The binder covers a mostly helical surface of a Mn-dependent transcriptional regulator from Methanolobus. The patch is rich in aromatic and aliphatic side chains, with charged residues among them. The binder is a 92-residue miniprotein that meets it with its second and third helices and the loop between them. All structures and outcomes here come from a prediction model, and real binding may differ.

Target sequence: MTTLWEHLPFLWISRFEIIFDGMKYFSIVKKVKAGWMMLSRKAENYLKAIMTIESEKGYARIKDIAGAMNVRAPSATEMVKRLDKEGYVSYVKYGSVNLTSKGNNVARIAENRHDHLKSLLMDIIHVPESIAEKDALVLEQQLHDVTIEKMKKYVRSRRPGH

Starting binder: GLTEEEIQEIKKQAVLRQVLGLIKIAKAKSRRLIASPKTSPANKRLYRVILGGLSDIRNVVIFDPEVFDLNDARELRQAIRDLNRRLDRALQ

Folding the sequences together gives this model.
Amino acid sequence: MTTLWEHLPFLWISRFEIIFDGMKYFSIVKKVKAGWMMLSRKAENYLKAIMTIESEKGYARIKDIAGAMNVRAPSATEMVKRLDKEGYVSYVKYGSVNLTSKGNNVARIAENRHDHLKSLLMDIIHVPESIAEKDALVLEQQLHDVTIEKMKKYVRSRRPGH
Amino acid sequence: GLTEEEIQEIKKQAVLRQVLGLIKIAKAKSRRLIASPKTSPANKRLYRVILGGLSDIRNVVIFDPEVFDLNDARELRQAIRDLNRRLDRALQ
């Protein structure tokens, strides 16, 4: 049984249906939803990177985040400022970037998703680890949450215990 | 000279800039409706949902505009124009 919070993507669609007068603009609703999902995955990848850097150094700087994300510093700064505004990180200009409790929760969920996809590729499909790491990232960025959840259940049913 | 693809991209970016302006206007109207004592609690909830959704559309336009081609951008512009007209009626 799912809770209201597990229906957030559905609430997102309803929001756009209100804005776009329901069925009149259905095609653009679909495009905006796709763009939002892709943007949300980018944000999650930043939060995962920050979590890793924090575990190693105690805090992150823009240069560390840009390096981890393989982007230029201005791009990293722009995303970090958005994440700060939305409450996922605490950012002091020219200073440290740290996850908030909200950001940490999202990062942990995203890391768990990545790890499950990587396990499927390695353990079920037998993809070498370095390739599985890269392909898991691609899959989590492109797949809907429901697909990933069903894949996680499939992997669990084929592996003994934990 | 510019290729057809480059011309379409320039046109797309111009339309998306117009979309950003229209979103800003619609957000301001939504905030006025939320603040108005004439607006029912149910309608205040509706306008808060609209306000949040407009912010999210703005973020897609700014951070991931490649999901839209020129025709998509024009359709989005018309949709936000229509929303602005609906908000104007609500403010009257």

Each mutant is built on the best design so far and compared with it. Substitutions are always in the binder.

## Positions 46, 57 and 75

The mutant with L46->F, I57->W and E75->V ranks far lower than the starting design. Originally, L46 lies against target I18, I57 against target F16, I19 and F20, and E75 against target Y25 and I28. The mutant has no reliable placement on the target, and this comparison cannot apportion the blame.

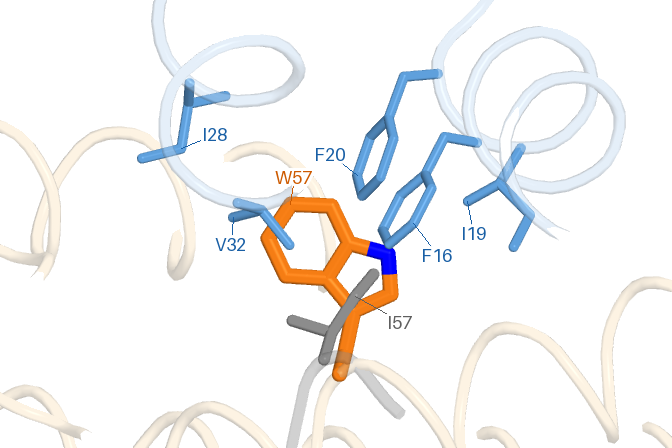
I57->W beside target F16, I19 and F20, with the old side chain gray, the new one orange and target residues blue. The close-ups each come from a single predicted structure, whose polar contacts are dashed; the text counts only contacts that most of the models share.

## Position 76

L76->E is predicted to diminish binding severely. The leucine, on helix 3, rests on target F20 and I28, and with glutamate the model finds no dependable complex. Burying a carboxylate among nonpolar side chains is probably too costly.

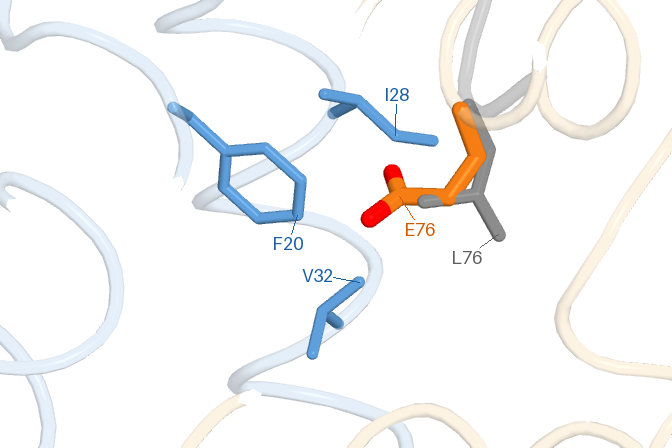
L76->E laid onto the earlier design's pose, near target F20, I28 and V32.

## Position 57

On its own, I57->W scores far below the starting design, again with no trustworthy pose. This substitution is therefore enough to account for the first mutant's result. Isoleucine nestles among target F16, I19 and F20, where the much larger indole ring likely has no room.

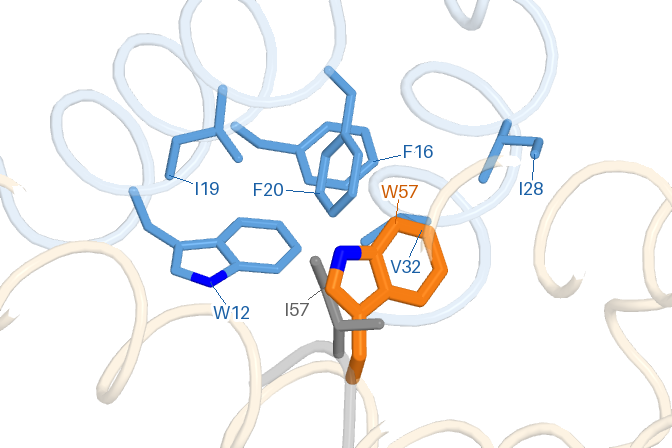
I57->W with target W12, F16, I19 and F20.

## Positions 57, 82 and 83

Combining I57->W, D82->W and L83->M gives a mutant that ranks far lower. In the starting design, D82 pairs with target K24 and hydrogen-bonds to target Y25, while L83 grazes target I19. The pose is uncertain, as with W57 alone, so little can be learned about the other two substitutions.

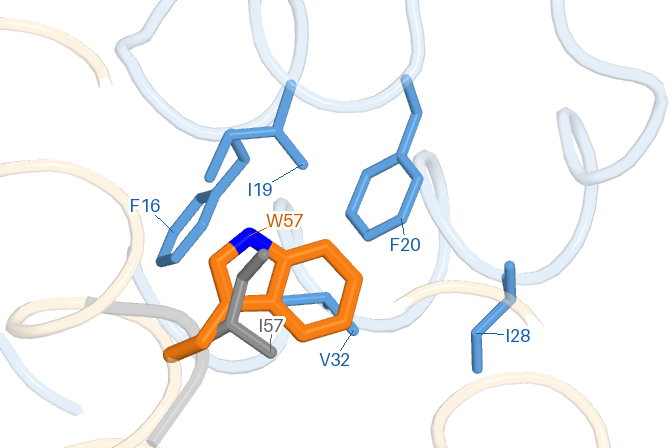
I57->W among target F16, I19, F20, I28 and V32.

## Positions 76, 80 and 86

Together, L76->Y, I80->T and R86->Q are predicted to diminish binding greatly, and no convincing complex forms. They replace the leucine on target F20 and I28, an isoleucine just reaching target I19 and F20, and an arginine that hydrogen-bonds to the backbone of target I18 and I19. Tyrosine, like glutamate, may fit poorly in the leucine's place, though its effect is not isolated.

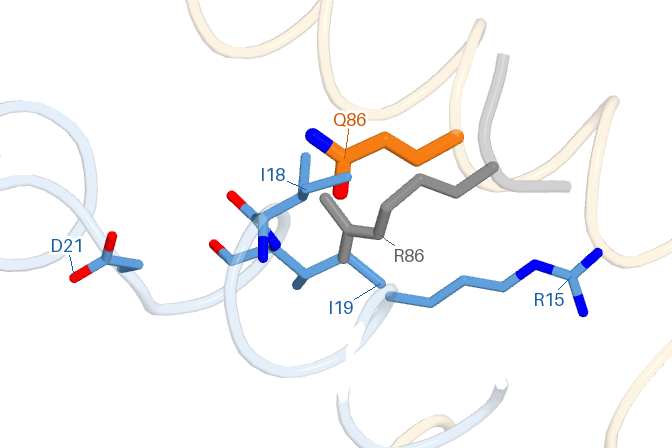
R86->Q near target I18, I19 and D21.

## Positions 50, 54 and 72

With I50->V, L54->F and D72->T, the mutant scores far below the starting design. I50 normally covers target I18 and I19, L54 also meets target I19, and D72 forms a salt bridge with target K31. The model cannot place this mutant with confidence; reshaped packing, the missing charge or both could be responsible.

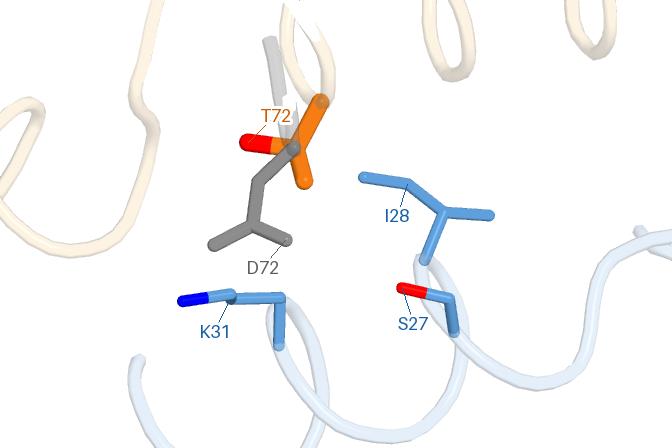
D72->T beside target S27, I28 and K31.

## Position 56

D56->S ranks about level with the starting design. A hydrogen bond replaces the salt bridge to target R15, and the serine still touches target F16 and W36. Nearby, binder N59 gains a hydrogen bond to target R82, while binder R58 comes unfavorably close to that same positive charge. These shifts may offset one another.

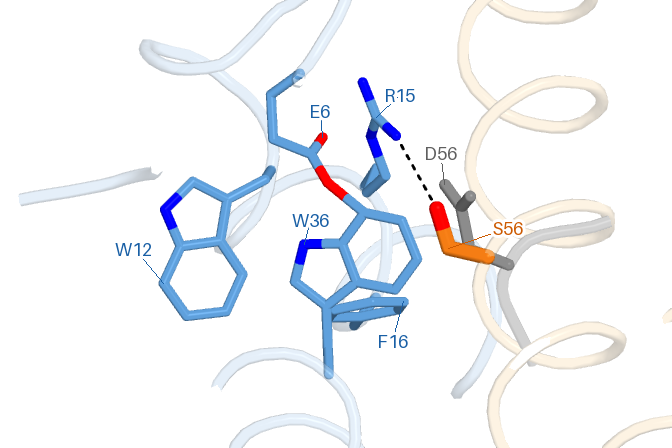
D56->S with target R15, F16 and W36.

## Positions 53, 67 and 72

The mutant carrying G53->K, V67->A and D72->A ranks far lower and lacks a credible pose. G53 lies just within reach of target R15, F16 and I19, so a long lysine could crowd the interface. The alanines also trim the side chain resting on target G35 and remove the charge facing target K31. Any of these could contribute.

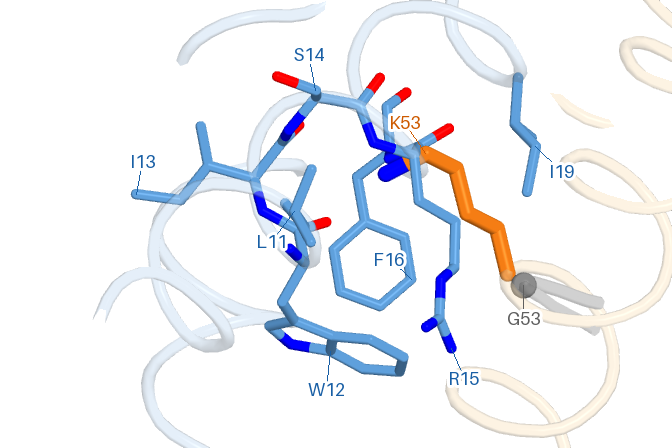
G53->K laid onto the earlier design's pose, near target R15, F16 and I19.

## Position 82

D82->F leaves predicted binding essentially unchanged. The salt bridge to target K24 and hydrogen bond to target Y25 disappear, and the ring only brushes these residues and target D21. Binder E75 also loses touch with target Y25. The aspartate's polar contacts seem dispensable, perhaps because water competes for them.

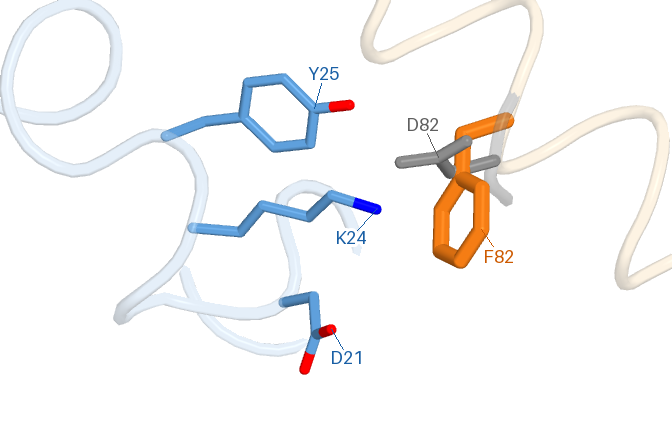
D82->F beside target D21, K24 and Y25.

## Positions 59, 78 and 86

N59->D, Q78->E and R86->K together score about the same as the starting design. Position 59 goes from marginal contact to a salt bridge with target R82, and position 78 settles more closely against target Y25. The lysine gives up arginine's backbone hydrogen bonds and only skims target D21. Gains and losses may cancel, or each may be small.

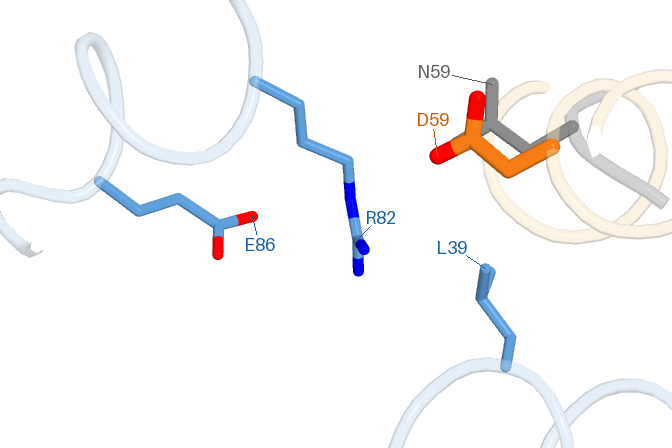
N59->D near target L39, R82 and E86.

## Position 86

R86->K alone ranks neither higher nor lower to any real degree. Here the lysine trades the hydrogen bonds to the backbone of target I18 and I19 for a salt bridge with target D21. Either positive side chain apparently finds a partner at this end of helix 3.

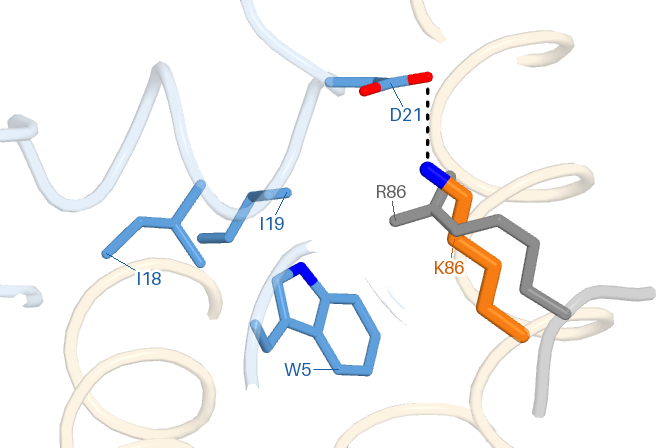
R86->K with target I18, I19 and D21.

## Position 59

Predicted binding holds steady with N59->Q. Asparagine scarcely reaches target L39, R82 and E86, whereas the longer glutamine leans on target W36 and hydrogen-bonds to target R82. As with the aspartate tried here, a new polar link to that arginine brings no evident gain.

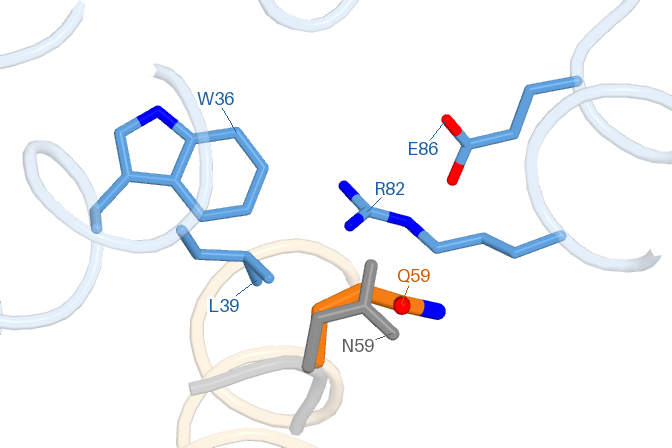
N59->Q beside target W36, L39 and R82.

## Position 64

D64->T is predicted to boost binding greatly, and this mutant becomes the best design so far. The aspartate, in the loop, makes only glancing contact with target G35, M38 and K42. Threonine sits against these and target L39, and hydrogen-bonds to the backbone of target G35.

The rest of the loop engages too. Binder E66 meets target M38 and forms a salt bridge with target K42, and the backbone of binder V67 hydrogen-bonds to target K31. A small, uncharged side chain offering both a hydroxyl and a methyl probably lets the loop seat against this helix.

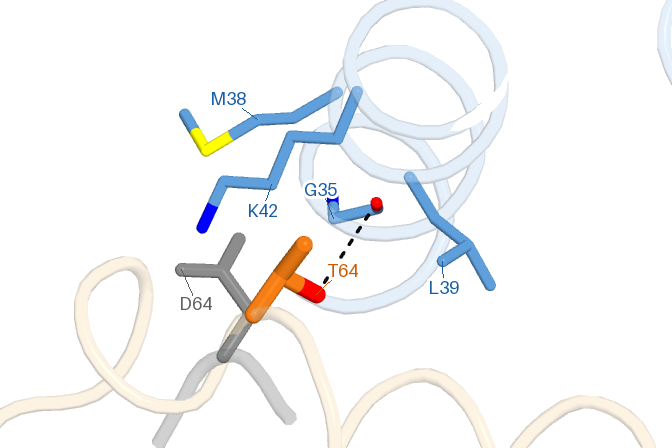
D64->T with target G35, M38, L39 and K42.

## Position 68

F68->I scores below the best design so far, which now carries T64. Phenylalanine reaches from the loop to target I28, K31 and V32, but isoleucine keeps no stable contact. Binder V67 also loses its hydrogen bond to target K31, and binder D82 its packing against target Y25. The ring's reach seems to matter, since nonpolar character alone does not preserve the fit.

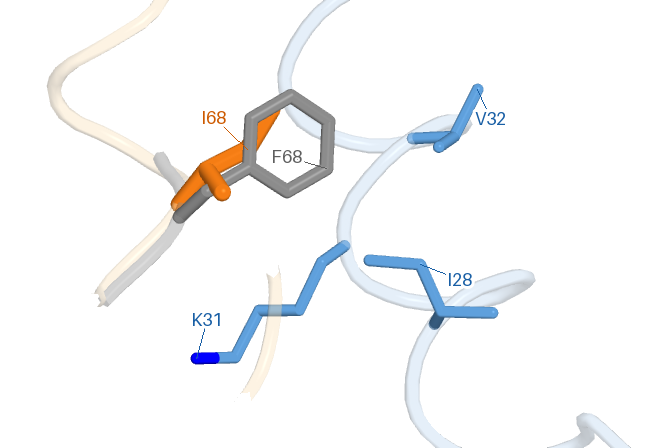
F68->I near target I28, K31 and V32.

## Positions 49, 66 and 82

A mutant with V49->D, E66->A and D82->Y ranks lower than the best design so far. Position 49 still touches target R15, without forming a salt bridge. Alanine abandons glutamate's contacts with target M38 and K42, and binder T64 slips away from target K42 too. Tyrosine lies on target D21 instead of bonding to target K24 and Y25. Since phenylalanine was tolerated at 82, the loosened loop is a plausible cause, though an unproven one.

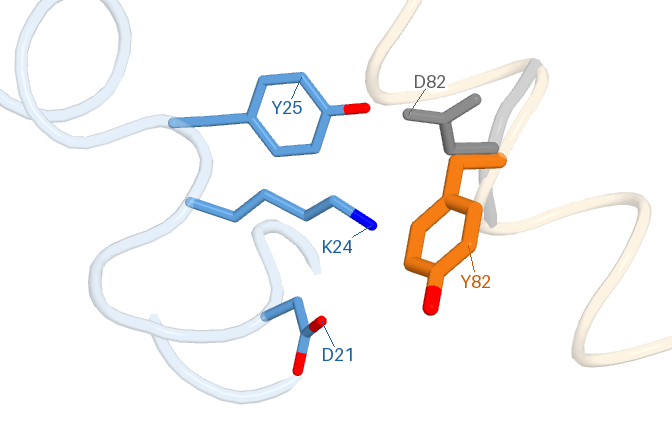
D82->Y beside target D21, K24 and Y25.

## Position 80

I80->M scores on a par with the best design so far. Isoleucine only skirts target I19 and F20, while the flexible methionine makes fuller contact with that phenylalanine. The contacts do not explain why this brings no gain.

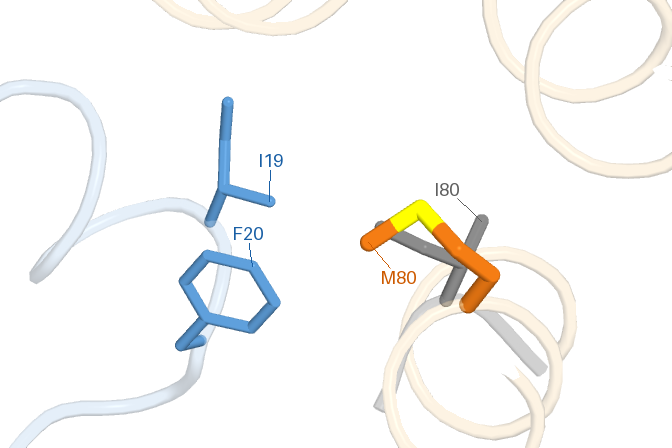
I80->M with target I19 and F20.

## Position 60

V60->F is predicted to diminish binding sharply. Valine fits against target G35 and W36, and with phenylalanine the model has no reliable arrangement for the complex. Because glycine has no side chain, the helices can approach closely here, and a bulky ring likely forces them apart.

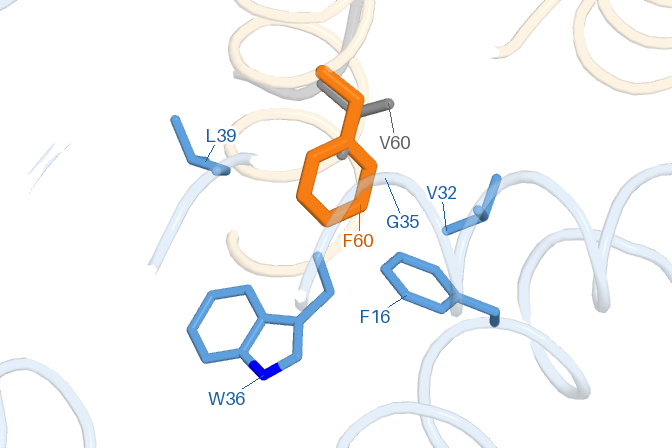
V60->F among target F16, V32, G35, W36 and L39.

## Positions 59, 78 and 83

With N59->M, Q78->Y and L83->H, the mutant ranks higher and becomes the best design so far. In the T64 design, N59 hydrogen-bonds to target R82; methionine drops that bond and lies along target M79 and R82. Tyrosine turns a faint contact with target Y25 into packing. Histidine fits more closely than leucine against target I19 and hydrogen-bonds to its backbone.

Elsewhere, binder D56 and R58 gain salt bridges with target R82 and E78, respectively. Binder F63 reaches target S75, while binder E75 leaves target Y25. Fuller packing at both ends of the interface may explain the gain, but no single substitution can be credited.

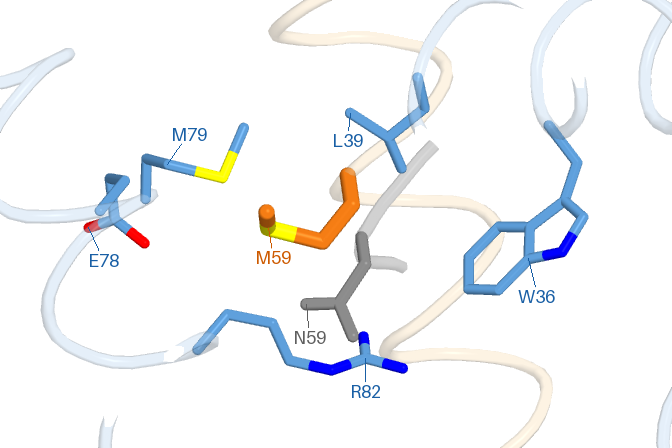
N59->M near target L39, E78, M79 and R82.

## The resulting design

The best design overall carries D64->T, N59->M, Q78->Y and L83->H. It ranks far higher than the starting design, and its interface is predicted with confidence.

Final binder: GLTEEEIQEIKKQAVLRQVLGLIKIAKAKSRRLIASPKTSPANKRLYRVILGGLSDIRMVVIFTPEVFDLNDARELRYAIRDHNRRLDRALQ

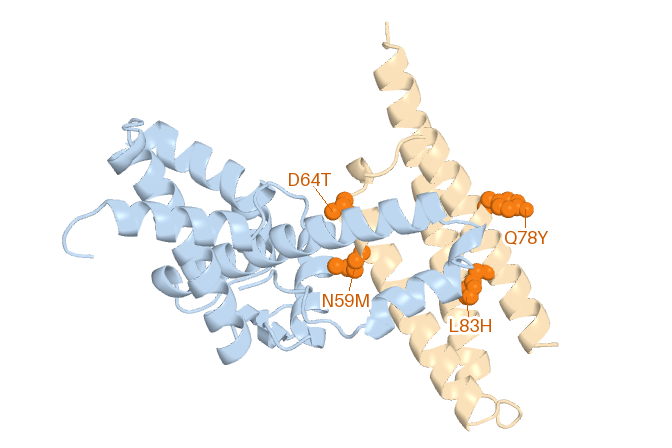
The whole final complex, with the target pale blue, the binder pale orange and side chains that differ from the start as orange spheres.

## What this target wants

The predictions favor a closely fitted nonpolar core: binder I57 against target F16, I19 and F20, V60 against target G35 and W36, and L76 against target F20 and I28. In the loop, they favor threonine at 64, bonded to the backbone of target G35, and phenylalanine at 68, reaching target I28, K31 and V32. Binder M59, Y78 and H83 are favored as a set.

Binder E66 and D72, which pair with target K42 and K31, are prudent to keep, although they were only changed alongside other residues. There is more freedom elsewhere, with serine tolerated at binder position 56, methionine at 80, phenylalanine at 82 and lysine at 86. An added contact does not always improve predicted binding. The substitutions to avoid, according to the model, are large aromatics at 57 or 60, a negative charge at 76 and a shorter, branched side chain at 68.